# Side-chain replacements in a minibinder against a YbaB/EbfC family protein

The target is a YbaB/EbfC DNA-binding family protein from Micromonosporaceae: MRAFENQEEVLALIERVRARNQHDTARLESYLAEAGALTGEGFSEDGSVRAEVDEDGLVSRLDIPDSALRRGAHLAEMIMVAIREAQADRALRLTELGQGINGERTAERVRDAIPEHTRDRIAERRRGDGRG

The starting design is a 78-residue minibinder: MSSRRRRRRIRRALEVVEILAPILERTADSPHAEVVVAIARQLLPVFDPSDDEDDPDVRRLRDALLALMEQAEGILER

Here is the predicted structure of the unmutated complex.
């Protein structure tokens, strides 16, 4: 009866491998779905202008209050700062989500491409969201 | 790229263009025109050579983006 016992053990092993592969596939699909849905947000230095970028990194929303319009000469800079911060925010979120999948050298290159001031503003905002 | 994802990108790009146009009308100066041109250029990759040019959203975005860029470039040439 050893042949039947060994066959039963082999079949059980195959089923455990199949279950693990199904689980690993589901984890990968979940990661890809989350990454494909990641957006970013950013703000002007004074916080008045808000920008969003979509899951492709394209500008998808601008919120410009009337008070920002009255500041006139600096509005263009405020808009661009908000957009660049939104792009940085998305890039950092992707790096965090991809830990263990992307190499640490890739994460370093992304962080180094973002000005320290911008990284600090994003980190401070995230602490202020009550996640802290 | 799926057809649904592509249509969403076109709609979002159109929303951005529609926000920028009144800003440029209210503040018709070189700094705002430069920002508008920069953003408009970032939106150009939304267009794909395989797009159906008769698609109403594609036509609307193309026409709006061209009008916006012409207005901004006119300001920059003053």
């Amino acid at each position: 009866m050893r042949a039947f016992e060994n066959q039963e053990e082999v079949l059980a092993l195959i089923e455990r491998v199949r279950a693990r592969n199904q689980h690993d596939t589901a984890r990968l699909e979940s990661y890809l779905a989350e990454a494909g849905a990641l957006t970013g947000e950013g703000f002007s230095e004074d916080g008045s202008v808000r920008a969003e970028v979509d899951e492709d990194g394209l500008v998808s929303r601008l919120d410009i209050p009337d008070s920002a319009l009255r500041r006139g000469a600096h509005l263009a800079e405020m808009i661009m700062v908000a957009i660049r911060e939104a792009q940085a925010d998305r890039a950092l979120r992707l790096t965090e989500l991809g830990q263990g999948i992307n190499g640490e050298r890739t994460a370093e290159r992304v962080r180094d491409a973002i000005p320290e001031h911008t990284r600090d503003r994003i980190a401070e905002r995230r602490r202020g969201d009550g996640r802290g | 790229m799926s057809s649904r994802r592509r249509r969403r990108r076109i709609r979002r790009a159109l929303e951005v263009v529609e926000i920028l146009a009144p800003i440029l009308e209210r503040t018709a100066d070189s700094p705002h025109a430069e920002v508008v041109v920069a953003i408009a250029r970032q939106l150009l990759p939304v267009f794909d050579p395989s797009d159906d040019e008769d698609d109403p959203d594609v036509r609307r975005l193309r026409d709006a983006l061209l009008a916006l860029m012409e207005q901004a470039e006119g300001i920059l040439e003053r």

The target site runs from an acidic patch (D54, E55, D56) through a largely hydrophobic stretch (L58 to I64) to a helical surface bearing L69, L75, A76, I79, M80 and I83. Binder helix 1 initially pairs R9 with target D56 and lays V16, I19 and L20 along the hydrophobic stretch, while helix 2 brings H32, V35 and I39 to the helical surface.

Every structure and effect described here is computed rather than measured.

## 1. I19F/I23M/Q42R

Against the starting design, this variant loses on predicted affinity. Binder I19 originally rests on target L62, while I23 and Q42 make only marginal contact. The variant cannot be placed reliably, so crowding by the larger side chains is only a possible explanation.

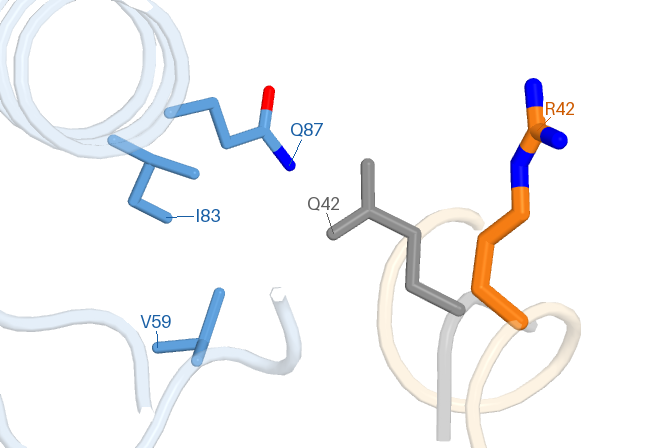
Q42R is overlaid on the earlier pose near target V59, I83 and Q87, with the old side chain gray, the new one orange and target residues blue. Each close-up shows one of several predicted models, with close polar atoms joined by dashes; the text counts only contacts that most of the models share.

## 2. R26E/L43R

The short version for R26E/L43R: much worse binding is expected. Binder R26 lies against target L69, and L43 grazes target V59. No dependable pose emerges, but either reversing a charge or bringing arginine to a hydrophobic surface could be costly.

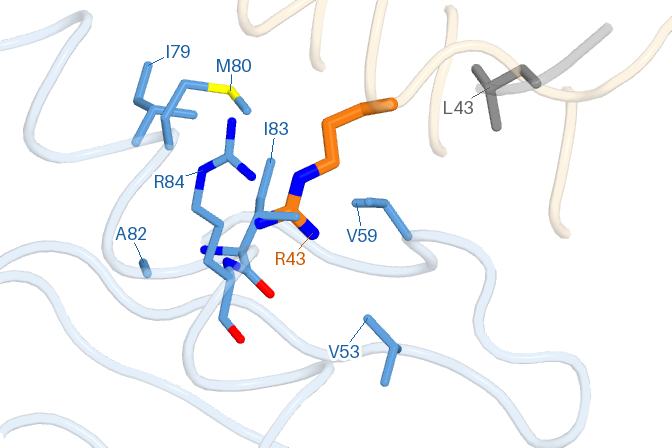
L43R is overlaid on the earlier pose near target V59, I79 and I83.

## 3. R5K/P22R

This variant's predicted grip on the target is far tighter than before, and it becomes the running best. Binder K5 forms a salt bridge with target E55, which R5 only brushed. Binder R12 gains a bridge to target E52, although L20 eases away from target L62.

Binder R22 scarcely reaches target L69, so any benefit there may come from removing a proline that disturbs helix 1. The two contributions cannot be separated.

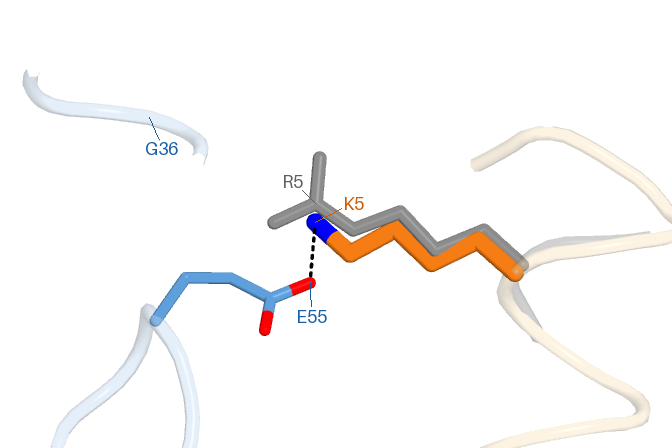
R5K appears near target E55, with the old binder overlaid on the new pose.

## 4. R8Q/I19L/V46P

Against the running best, this variant loses on modelled affinity. Binder L19 still meets target L62 and I64, but Q8 gives up a faint contact with target E55, and P46 loses valine's contact with target L58. The bridge from binder R12 to target E52 also disappears. These losses may explain the decline, and proline may distort helix 2.

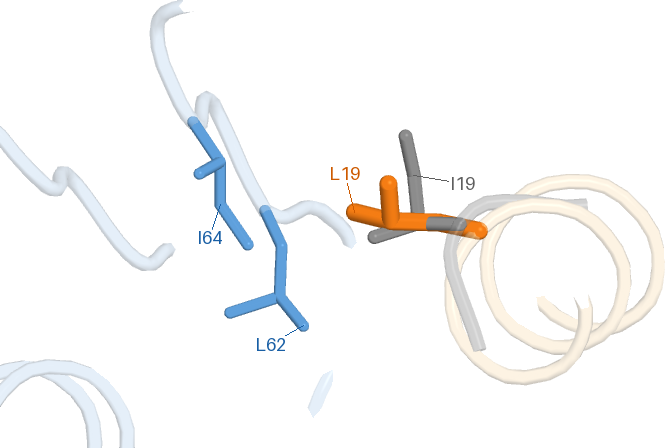
I19L is shown beside target L62 and I64.

## 5. R9N/H32V

For R9N/H32V, the prediction is worse binding. Neutral N9 forfeits arginine's salt bridges to target D54 and D56. Binder V32 still touches target A76, but loses histidine's hydrogen bond to that residue's backbone and its contact with target L75. Binder K5 and R12 switch acidic partners and D29 gains a hydrogen bond, apparently without making up the deficit.

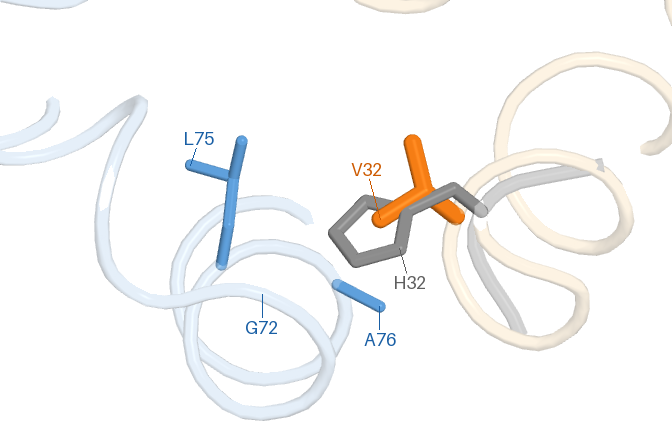
H32V is shown with target G72, L75 and A76.

## 6. R12I/I19L

This variant's computed grip is far looser than before, and its placement is uncertain. Binder R12 bridges to target E52 and lies against S60, despite the nearby positive charge of target R61. Isoleucine cannot keep that bridge, but the accompanying replacement, over target L62 and I64, may share responsibility.

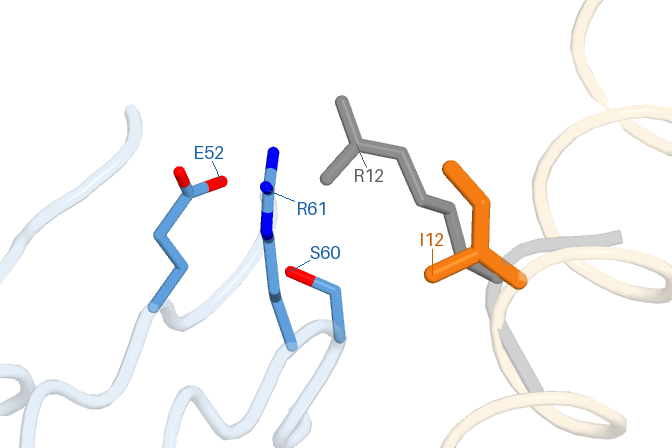
R12I is overlaid on the earlier pose near target E52, S60 and R61.

## 7. R26I/V35M/L43Q

Against the running best, this variant roughly ties on predicted affinity and is not retained. Binder I26 keeps arginine's contact with target L69, and M35 covers target A76, I79 and M80 as valine does. Binder Q43 adds a hydrogen bond to the backbone of target V59, which may merely repay the cost of removing water from the amide.

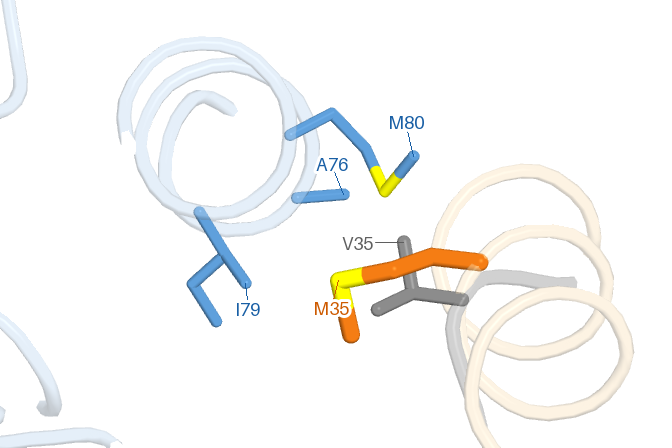
V35M is shown against target A76, I79 and M80.

## 8. I39K/Q42T

In short, I39K/Q42T is expected to bind much worse. In the running best, I39 sits against target I83, while Q42 contacts target L58 and hydrogen-bonds to the V59 backbone. The variant has no trustworthy pose, but lysine would put a charge on a hydrophobic patch, and threonine may be too short for the hydrogen bond.

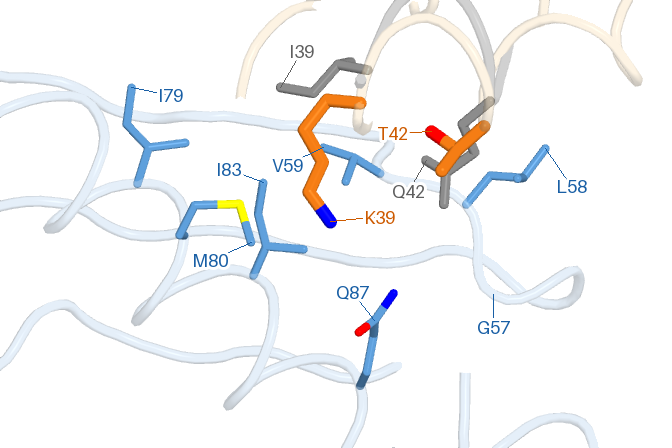
I39K and Q42T are shown near target L58, V59 and I83.

## 9. K5R/R9Y

This variant's modelled hold is far looser than before. Binder position 5 reverts to arginine, which originally only brushed target E55, and tyrosine removes the charge that pairs R9 with target D54 and D56. Weaker attraction to the acidic patch is plausible, though no reliable pose confirms it.

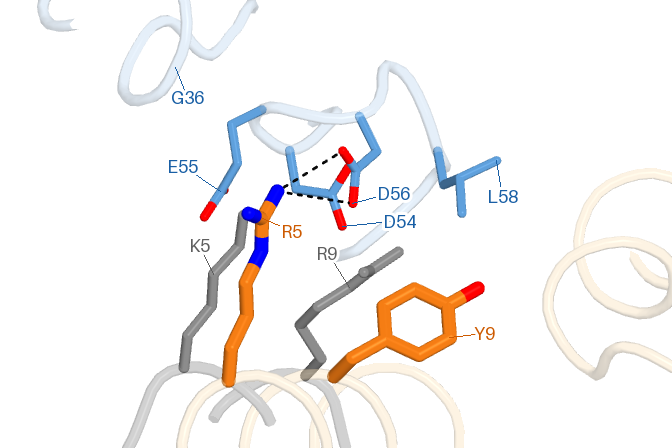
K5R and R9Y are shown near target D54, E55 and D56.

## 10. R9Y/I19L

Against the running best, this variant loses heavily on predicted affinity. Binder K5 remains, yet the pose is again unresolved. This strengthens the inference that the bridges from R9 to target D54 and D56 matter, although I19L also reshapes the side chain facing target L62 and I64.

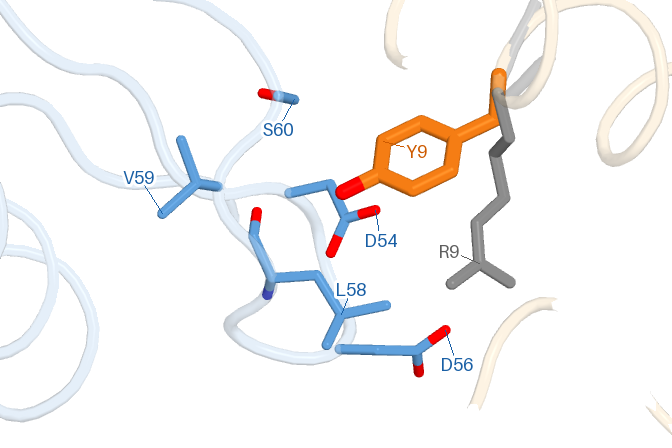
R9Y is overlaid on the earlier pose near target D54, D56 and L58.

## 11. I19V/H32N/Q42S

The short version for I19V/H32N/Q42S: better binding is predicted, and all three replacements join R5K/P22R in the running best. Binder V19 preserves the contacts with target L62 and I64. Binder N32 keeps histidine's contact with target L75 and hydrogen bond to the A76 backbone, and also bonds to the backbone of target G72. The shorter S42 loses its predecessor's bond to target V59.

Elsewhere, binder I23 settles onto target L75, D29 meets target G72, and R26 bridges to target D66, while R12 lets go of target E52. A closer fit around the target's G72 loop may outweigh the losses, though no single replacement can take the credit.

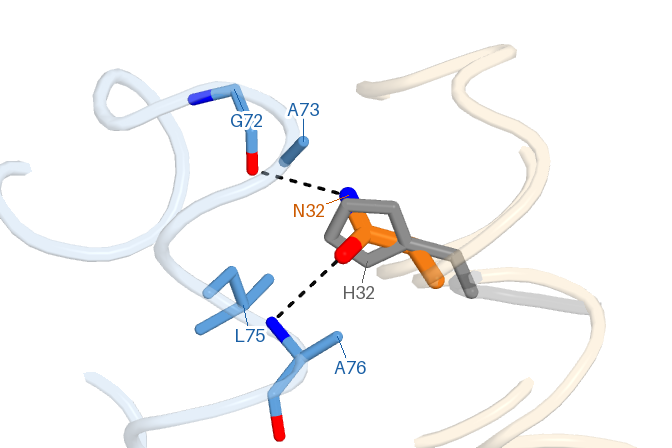
H32N is shown with target G72, A73, L75 and A76.

## 12. R12N/I23V/L43Q

This variant's predicted grip is about as tight as before, so the running best stands. Binder N12 keeps contact with target S60 but loses arginine's bridges to D54 and E55, and V23 retains target L75 but not I64. Compensation may come from binder Q43 bonding to the target V59 backbone, K5 bridging to target D56, and L20 and P45 meeting target L62 and L58, respectively.

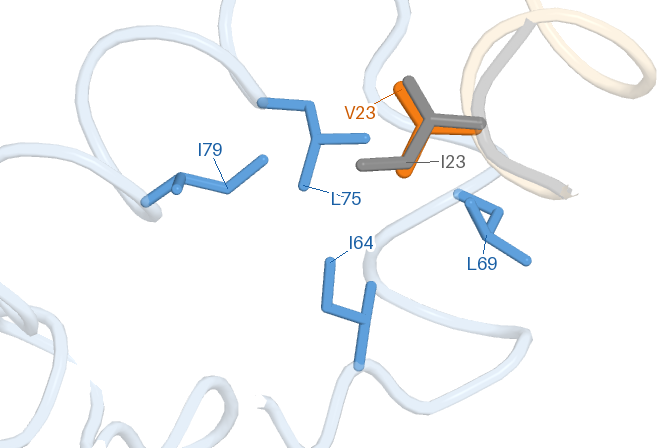
I23V is shown among target I64, L69, L75 and I79.

## 13. L20T/I23V

Against the running best, this variant loses on computed affinity. Binder T20, like leucine, only skims target L62, and V23 again loses target I64. Binder R26 also parts from target D66, and D29 from target G72 and A73. Shortening position 23 may carry a cost that nothing offsets here, although threonine could also weaken helix 1.

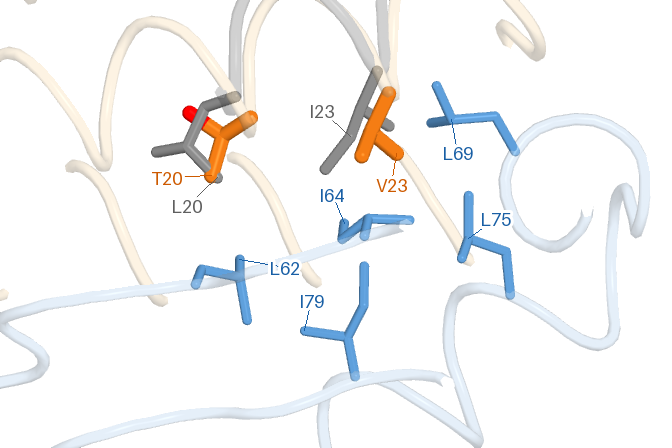
L20T and I23V are shown near target L62, I64 and L75.

## 14. R8K/R22N/L43Q

For R8K/R22N/L43Q, essentially no change in binding is expected, and the variant is set aside. Binder K8 loses arginine's salt bridge to target E55, N22 remains marginal at target L69, and Q43 again bonds to the target V59 backbone. The gain and loss may cancel, or both may be small.

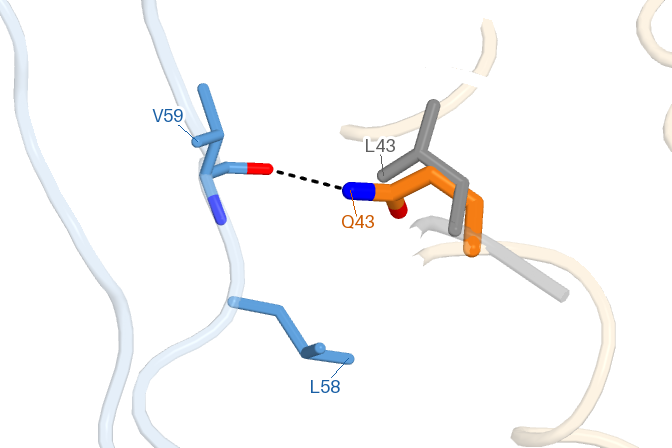
L43Q is shown beside target L58 and V59.

## 15. V16Y/I23M/D29Q

This variant's modelled grip is far looser than before. In the running best, V16 fits against target V59 and S60, I23 against target I64 and L75, and D29 against target G72 and A73. Tyrosine may be too bulky for position 16, but with three replacements and no credible pose, the cause remains open.

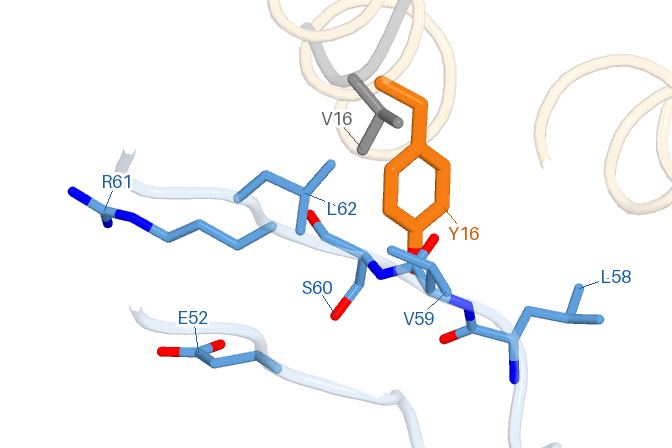
V16Y is overlaid on the earlier pose near target V59, S60 and L62.

## 16. K5L/R26Y/D29E

Against the running best, this variant about ties on predicted affinity and is not carried forward. Binder L5 and Y26 give up the bridges to target E55 and D66, respectively. Y26 keeps contact with target L69, now joined by binder R22, and E29 stays against target G72 and A73. The contacts do not fully explain why losing the bridges costs so little.

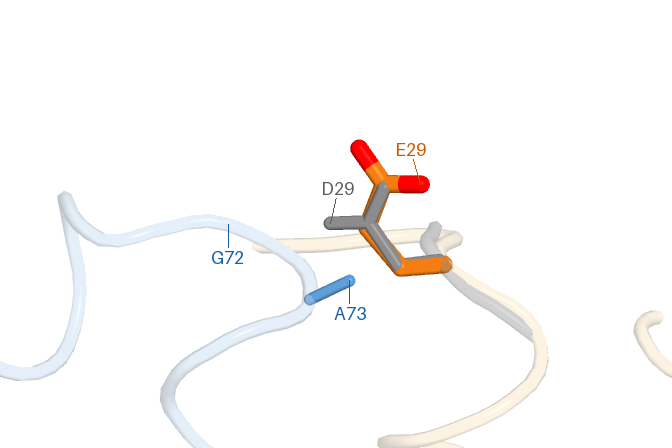
D29E is shown beside target G72 and A73.

## 17. I23F/D29V/I39T

In brief, I23F/D29V/I39T is predicted to bind worse. Binder F23 retains target I64 but loses L75, V29 retains target A73 but loses G72, and the smaller, polar T39 hardly reaches target I83. The bridge from binder R26 to target D66 also breaks. New contacts from binder L20, T27 and L43 apparently fail to compensate.

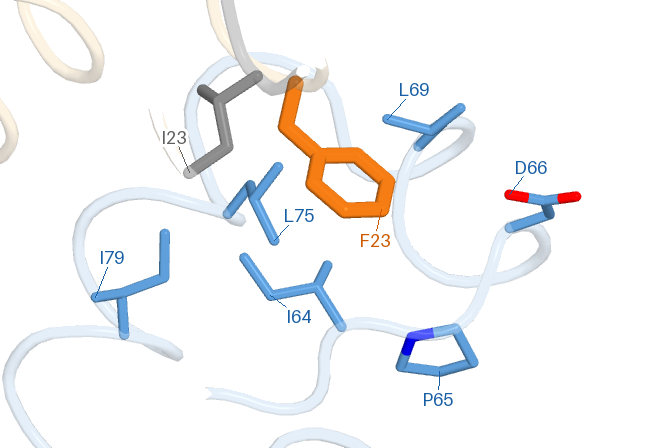
I23F is shown among target I64, D66, L69 and L75.

## The final design and the target's preferences

The best design overall is variant 11, which carries R5K/I19V/P22R/H32N/Q42S and is predicted to bind far better than the start, with a confidently modelled interface: MSSRKRRRRIRRALEVVEVLARILERTADSPNAEVVVAIARSLLPVFDPSDDEDDPDVRRLRDALLALMEQAEGILER

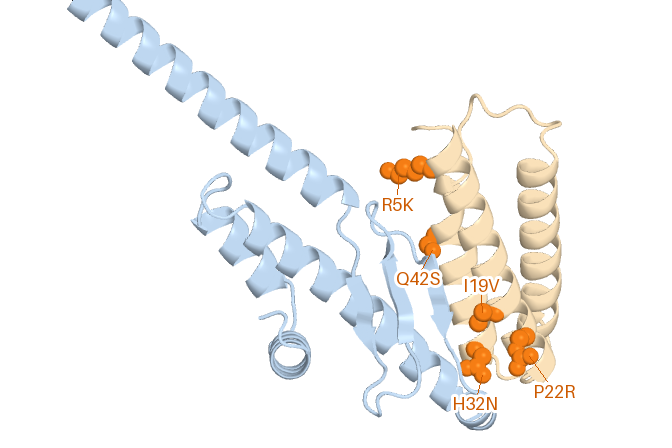
The whole final complex is shown with the target pale blue, the binder pale orange and side chains that differ from the start as orange spheres.

The predictions favor positive side chains at binder positions 5, 8, 9 and 12, facing target D54, E55 and D56. The case is strongest for R9, since every variant replacing it fares worse, whereas each of the others loses its bridging in a variant that ties.

Along the middle of the site, they favor compact hydrophobic residues: binder V16 on target V59 and S60, V19 on target L62 and I64, and I23 spanning target I64 and L75. Helix 2 adds I39 on target I83, and valine or methionine at 35 over target A76, I79 and M80. Near the target's G72 loop, the favored arrangement has binder N32 hydrogen-bonding to the backbone, D29 alongside, and position 26 covering target L69, for which arginine, isoleucine or tyrosine serves.

Because replacements always come in groups, the cautions are inferences. The predictions argue against proline at binder positions 22 or 46, aromatic bulk at 16, 19 or 23, leucine at 19, methionine at 23, polar residues at 39, and positive charge at 42 or 43.